The target is Hcp, a protein of Gammaproteobacteria whose rings stack to form the tube of the type VI secretion system. The site of interest is a short, largely nonpolar helix, together with the loops at its ends and the strands beside it. The binder is a helical minibinder of 74 residues.

Target sequence: MADAFLKIGDVKGECSDHEYKEWIEVLSWSWGAHQLGTAGHGTGLGASKVSMNDFSFTMHFCSASPELLLSCCSGHHYPEAKLVMRKPTGKDGGQQKFLEFTFKDVIVSSYQTGGAGEDLPVESLSLNFTSMQQEYFTQDQKGATKSAGKSGWDVKTNKKL

Starting binder sequence: GEEEERDRAFRARLARAFRRFLAWLKKVPGREMKRRFFKAALRFVRKELKKVRDKRAARRMMRELERQYREMFQ

Modelled complex:
């Protein structure tokens, strides 16, 4: 079962993991991009720019919630946010990062709290950004983490990083 | 001038954000969790108020928010 950890600027969450202490524990996340499928359209204007969705995630109500809510309401900018996914590495019970997203010039673009009234609410947030990068990692034969690919996009300039 | 108007607008946005935070805080269970969350909100606002040009207005706002904290938890 894979773990997901999120760091937004210097916001302090409740994660107790030794590698990701005080990061935000992420319950779920999603991200995507869309390109208008008008290849061969004569204008050029209609297919000139990719549309990137905000990064969406959920978390339990936690110590990060006050700042993230205020950030959303006030339009605060963070220089960076980073999502890390980690999975078990096989026989030894160790864990290894396998996916990393890095977002630059980040704002909390939405904040929604939901709950049934019994436990702490689950919160749904989104982040808007000006560029993003993803990096994938594998293990070598000795179990060491190795970068296996990196790609990124600058939304503001519409160019590859 | 325009700089003073932007400064007032920024302070007003922070004030509105904090009022929304207080409404949200009512949903938080337990007095100690409310207290911790209020303190986190004060830290955020204190940092944001360093951007304000009118330092007297920033100090007045911060003192008022700290007064509300003491009223609620002391």
């Amino acid at each position: 079962m894979a773990d997901a950890f999120l760091k937004i600027g210097d916001v302090k969450g409740e994660c107790s993991d030794h590698e990701y202490k005080e990061w935000i524990e992420v319950l779920s996340w999603s991200w995507g991009a869309h390109q208008l499928g008008t290849a061969g359209h004569g204008t050029g204007l209609g297919a000139s720019k990719v549309s990137m969705n905000d990064f969406s995630f959920t978390m339990h109500f936690c110590s990060a919630s006050p700042e993230l809510l205020l950030s959303c309401c006030s339009g605060h900018h963070y220089p960076e946010a980073k999502l890390v996914m980690r999975k078990p590495t096989g026989k030894d019970g160790g864990q290894q990062k396998f996916l990393e997203f890095t977002f630059k010039d980040v704002i909390v673009s939405s904040y929604q709290t939901g709950g049934a009234g019994e436990d702490l609410p689950v919160e749904s947030l989104s982040l808007n950004f000006t560029s993003m990068q993803q990096e994938y990692f594998t293990q070598d034969q000795k179990g060491a983490t190795k970068s296996a690919g990196k790609s990124g996009w600058d939304v503001k300039t519409n160019k590859k990083l | 001038g325009e700089e003073e108007e932007r400064d007032r607008a920024f302070r007003a946005r922070l004030a509105r954000a904090f009022r929304r935070f207080l409404a949200w805080l009512k949903k938080v269970p337990g007095r100690e969790m409310k207290r911790r969350f209020f303190k986190a909100a004060l830290r955020f606002v204190r940092k944001e108020l360093k951007k304000v040009r009118d330092k007297r207005a920033a100090r007045r706002m911060m003192r008022e928010l700290e007064r509300q904290y003491r009223e609620m938890f002391q």

All structures and binding outcomes described here are computed predictions, and none has been measured.

The target helix runs from about Ser65 to Ser74 and presents Pro66, Leu69, Leu70 and Cys73. Phe61, Cys62 and Ser63 lie in the loop before it, His76 in the loop after it, and Tyr111, Thr113 and Glu123 on nearby strands. The binder meets this surface with its first two helices and the loop between them. Each design makes one replacement in the template, meaning the best design so far, and is compared with it. We begin with the starting binder as the template.

E48T changes the binder's second helix, where Glu48 forms a hydrogen bond with target His76. The predicted outcome for engagement of the target is a large loss. The variant has no reliably modelled position on Hcp, so we cannot assign contacts to Thr48. Threonine can form hydrogen bonds, but it is probably too short to reach the histidine.

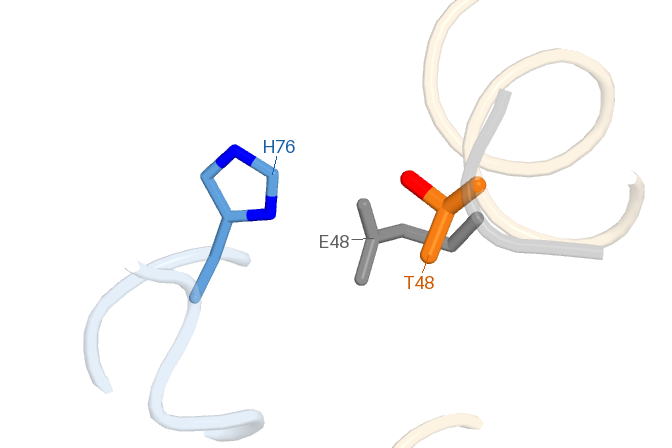
E48T beside target His76, with the old side chain in gray, the new one in orange and the target residue in blue. These views use one predicted model apiece and draw its polar contacts as dashes; the text follows the consensus of the predictions, so the two can differ.

W24M replaces a tryptophan in the binder's first helix that rests against target Phe61, Ser65 and Leu69. Predicted binding is greatly diminished by it, and no dependable complex emerges. Methionine is nonpolar too, but its thin, flexible chain probably cannot cover the surface that a broad, rigid ring system does.

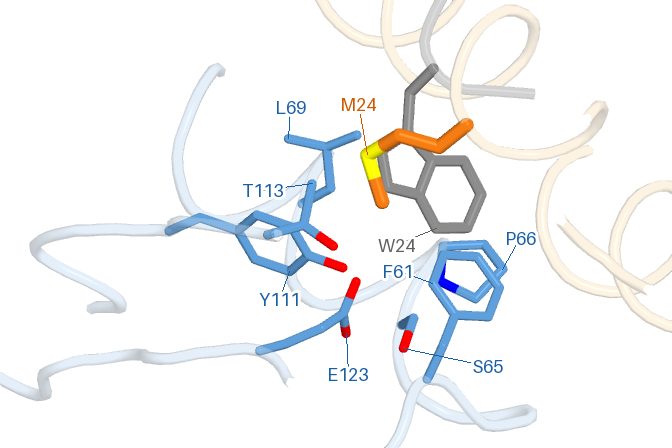
W24M with target Phe61, Ser65, Leu69, Thr113 and Glu123 among the residues drawn.

W24F puts a smaller aromatic ring at the same position, facing the same target residues. This variant is predicted to lose much of its affinity, and its placement is also uncertain. Taken together, the two replacements suggest that being nonpolar or aromatic is not enough here. Tryptophan's size, its ring NH, or both seem to matter.

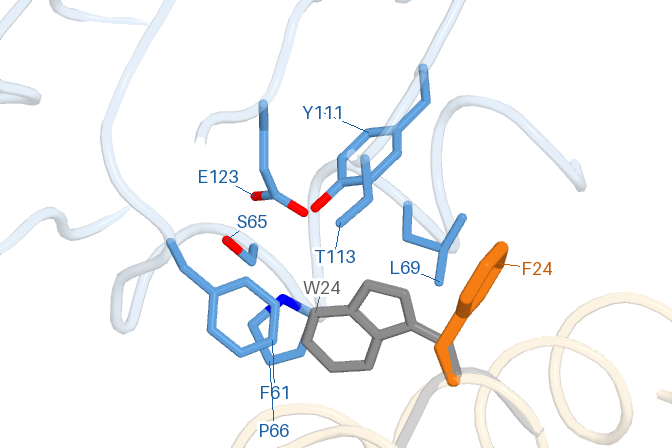
W24F laid onto the template's pose, near target Phe61, Ser65, Leu69, Thr113 and Glu123.

K26A shortens a lysine in the binder's first helix that has no lasting contact with Hcp. In the prediction, this replacement strongly disfavors binding, leaving no well-defined complex. The contacts do not explain this result.

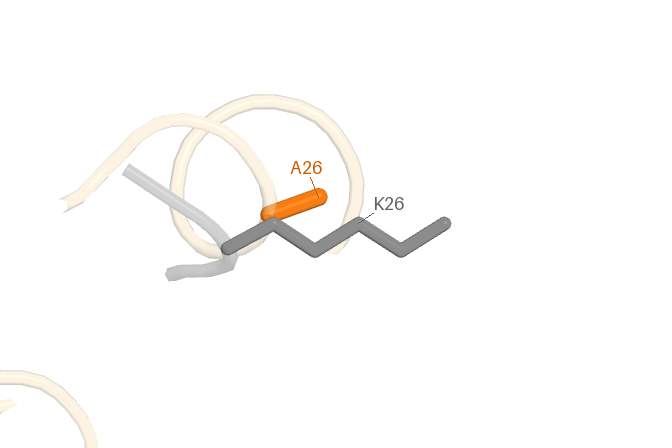
K26A on the binder, with no target residue close enough to be drawn.

F37W enlarges a ring in the binder's second helix that sits against target Phe61, Cys62 and Pro66. The variant's computed binding falls far short of the template's, and its position on the target is unresolved. A plausible reading is that phenylalanine already fills the available space and tryptophan crowds it.

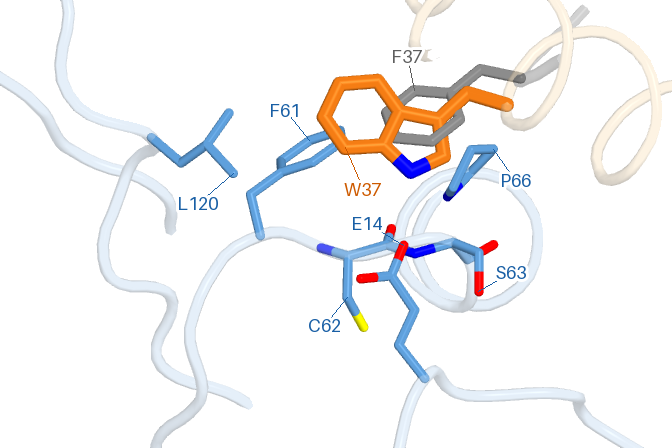
F37W among target Glu14, Phe61, Cys62, Ser63, Pro66 and Leu120.

The F44R variant is built by replacing Phe44, which extends from the binder's second helix across target Glu67, Leu70 and His76. It is predicted to be much the weaker binder, with no trustworthy bound arrangement. Arginine could in principle pair with Glu67, but that possibility apparently does not repay the loss of a nonpolar ring over Leu70.

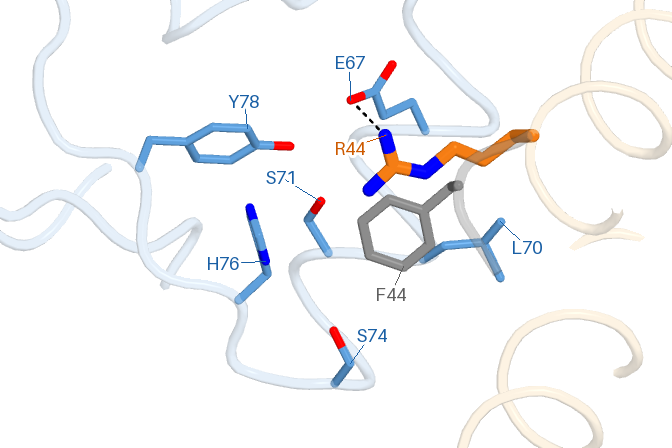
F44R with target Glu67, Leu70, His76 and their neighbors.

A17S adds a hydroxyl to Ala17, which touches target Cys73 from the binder's first helix. The computed outcome is a large loss of engagement, and the binder cannot be placed with confidence. Burying a hydroxyl without a partner is costly, and serine favors helices less than alanine does. Either effect could contribute.

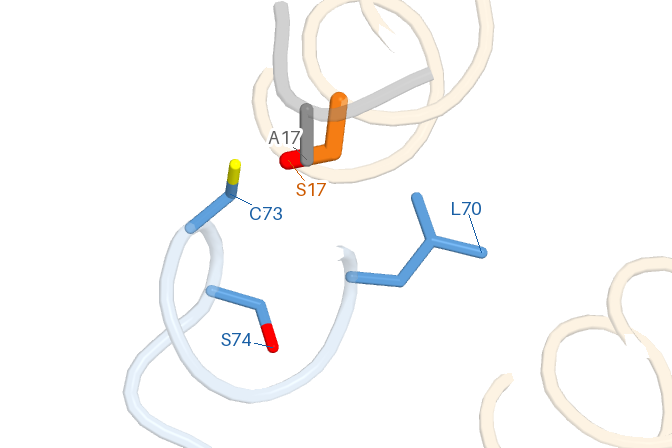
A17S facing target Leu70, Cys73 and Ser74.

Here we examine K27L, near the end of the binder's first helix, where Lys27 makes no persistent contact with the target. Predicted binding is greatly enhanced by it. Leu27 now lies against target Thr113, and probably extends the nonpolar interface onto the strand, since threonine offers a methyl group as well as a hydroxyl. This design becomes the template.

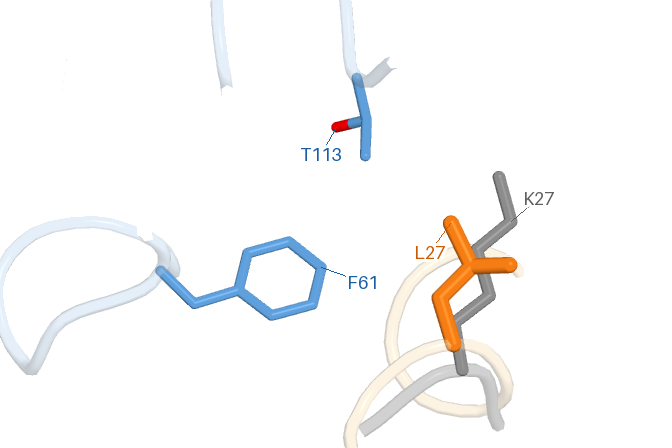
K27L beside target Phe61 and Thr113.

R20V replaces an arginine in the binder's first helix that leans on target Cys73. The variant is predicted to gain affinity. Val20 touches the same cysteine, so the likely benefit is a better match to the same partner: a compact nonpolar group covers it without tying down a long, charged chain. The template now carries K27L and R20V.

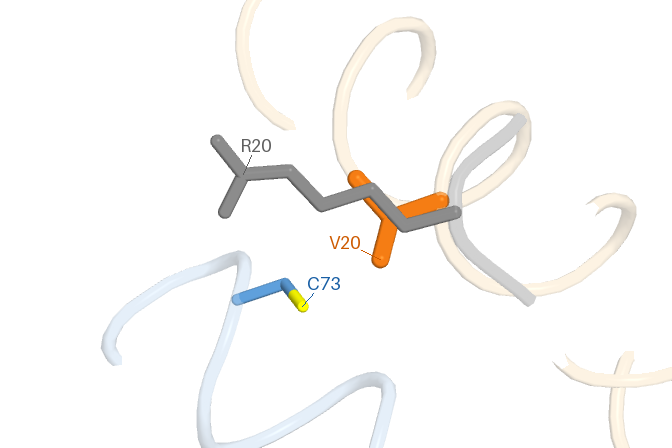
R20V beside target Cys73.

A17F puts an aromatic ring in place of the binder alanine that meets target Cys73. This replacement is expected to disfavor binding strongly, and it yields no reliable model of the complex. The binder and target helices probably approach too closely here to admit a ring.

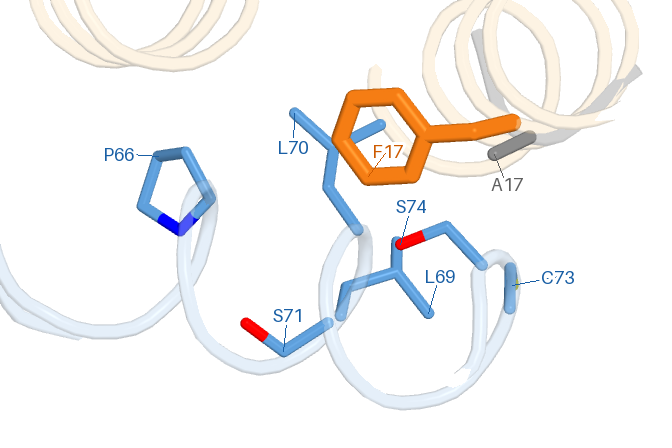
A17F laid onto the template's pose, with target Leu70, Cys73, Ser74 and nearby helix residues.

A17L exchanges that same alanine, next to target Cys73, for a branched aliphatic side chain. The variant's modelled binding underperforms the template's by a wide margin, again without a settled placement. Leucine is nonpolar and suits helices, so bulk is the likely problem. With serine and phenylalanine also disfavored, the position appears to need a side chain that is both small and nonpolar.

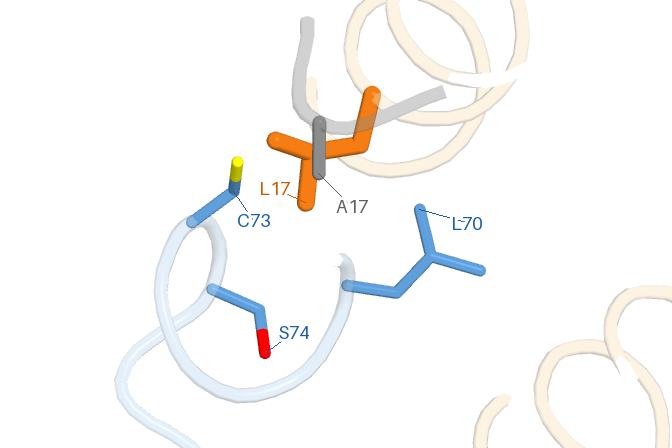
A17L facing target Leu70, Cys73 and Ser74.

The K47R variant alters the binder's second helix, where Lys47 forms a salt bridge with target Asp10. It is predicted to bind about as strongly as the template. Arg47 pairs with target Glu67 instead, so one salt bridge seems to be traded for another of similar worth. The template keeps its lysine.

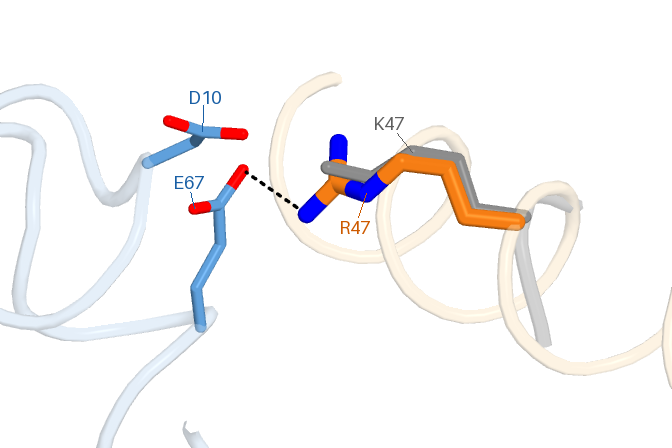
K47R with target Asp10 and Glu67.

K26E reverses the charge of binder Lys26, which has no regular partner on the target. The predicted outcome is essentially no change, and the replacement is not carried forward. Glu26 also finds no steady partner, although binder Phe44 picks up a contact with target Ser71. A positive charge thus seems unnecessary at position 26. Alanine fares much worse there, but it is tested in an earlier template, so the two results are not directly comparable.

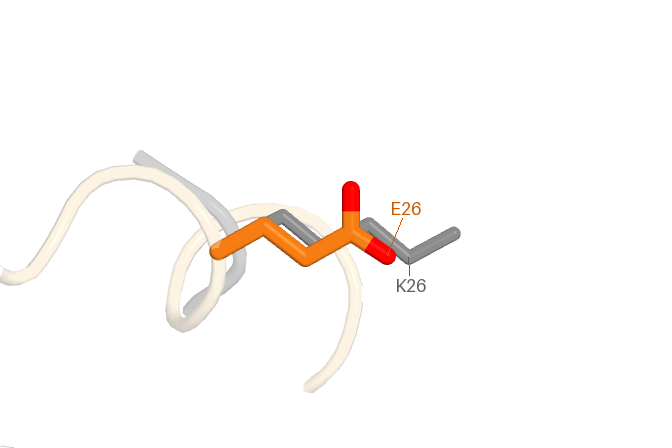
K26E on the binder, with no target residue near enough to appear.

Consider V28L, in the loop between the binder's first two helices, where Val28 touches target Phe61. Computed binding is sharply diminished by it. Leu28 still meets Phe61, and binder Met33 now does too. However, binder Phe21 loses contact with target Leu69, and binder Trp24 loses the hydrogen bonds it makes in the template to target Thr113 and Glu123. The longer side chain may shift the binder on the site, at the expense of more valuable contacts.

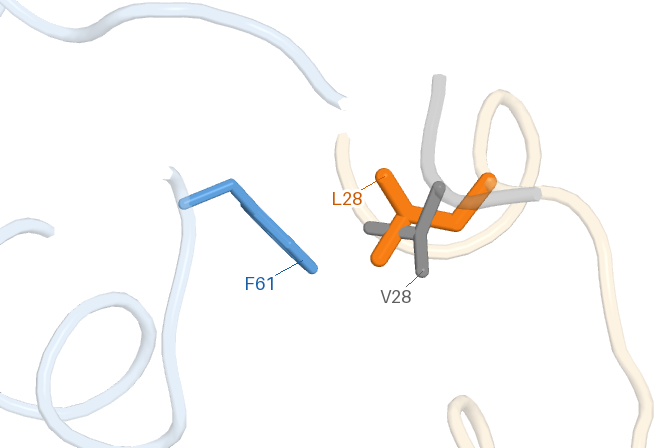
V28L beside target Phe61.

F18L replaces a phenylalanine in the binder's first helix that only grazes target Leu70. The variant is predicted to lose a great deal of affinity. Leu18 is just as marginal at the interface, but the changes seen with V28L recur: binder Met33 reaches target Phe61, while binder Phe21 leaves target Leu69 and binder Trp24 gives up its hydrogen bonds. Phe18 may therefore support the binder's own packing, holding other side chains where the target needs them.

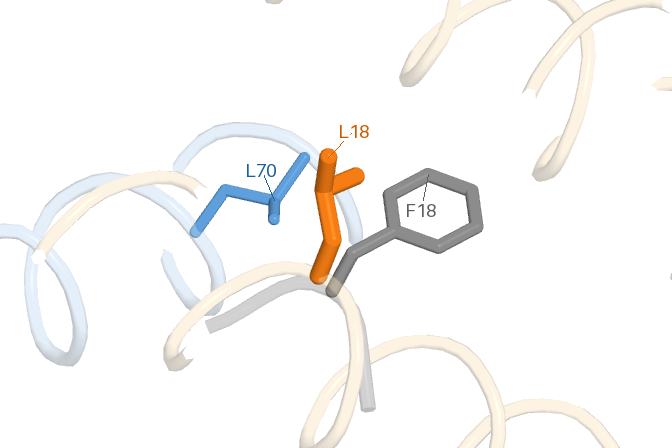
F18L near target Leu70.

A40I enlarges an alanine in the binder's second helix that sits against target Pro66. This replacement is predicted to favor binding. Ile40 keeps the proline contact and also reaches target Ser63, probably filling space that alanine leaves open. Compare binder Ala17, where larger side chains are disfavored: two interface alanines can have very different room to grow. A40I is kept.

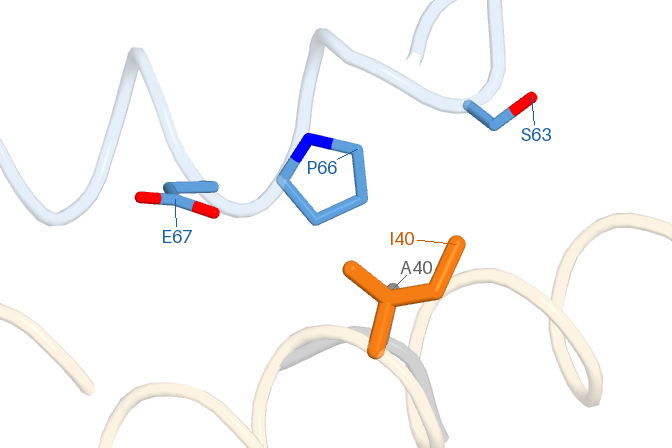
A40I with target Ser63, Pro66 and Glu67.

The best design overall combines R20V, K27L and A40I. It is predicted to bind far better than the starting binder, and its interface is modelled with confidence.

Final binder sequence: GEEEERDRAFRARLARAFRVFLAWLKLVPGREMKRRFFKIALRFVRKELKKVRDKRAARRMMRELERQYREMFQ

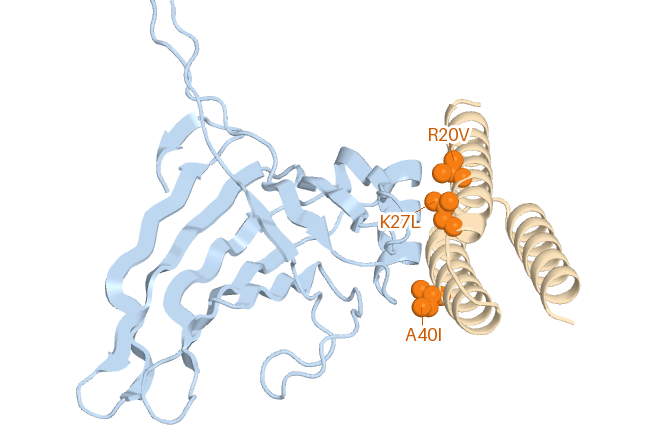
The whole final complex, with the target in pale blue, the binder in pale orange and the side chains from R20V, K27L and A40I as orange spheres.

For this site on Hcp, the predictions favor a closely fitted nonpolar face built around aromatic side chains. Binder Trp24 lies against target Phe61, Ser65 and Leu69 and forms hydrogen bonds to Thr113 and Glu123. Binder Phe21 covers target Pro66, Leu69 and Leu70, although no replacement tests it. Binder Phe37 meets target Cys62 and Pro66, and binder Phe44 spans target Glu67, Leu70 and His76.

Around these rings, the predictions favor aliphatic side chains sized to the space available. On the binder, that means alanine at 17 and valine at 20 against target Cys73, leucine at 27 against target Phe61 and Thr113, and isoleucine at 40 against target Ser63 and Pro66. At the polar edge, glutamate is favored at binder position 48 for its hydrogen bond to target His76, while binder Arg13 bonds to the backbone of target Ser74. Binder position 47 accepts lysine or arginine, and position 26 accepts lysine or glutamate.

The predictions argue against adding bulk or polarity at binder position 17, shrinking Trp24, enlarging Val28 or Phe37, putting arginine at 44, or shortening Glu48. They also call for care with binder residues that make little or no contact with Hcp, since both F18L and K26A bring large predicted losses.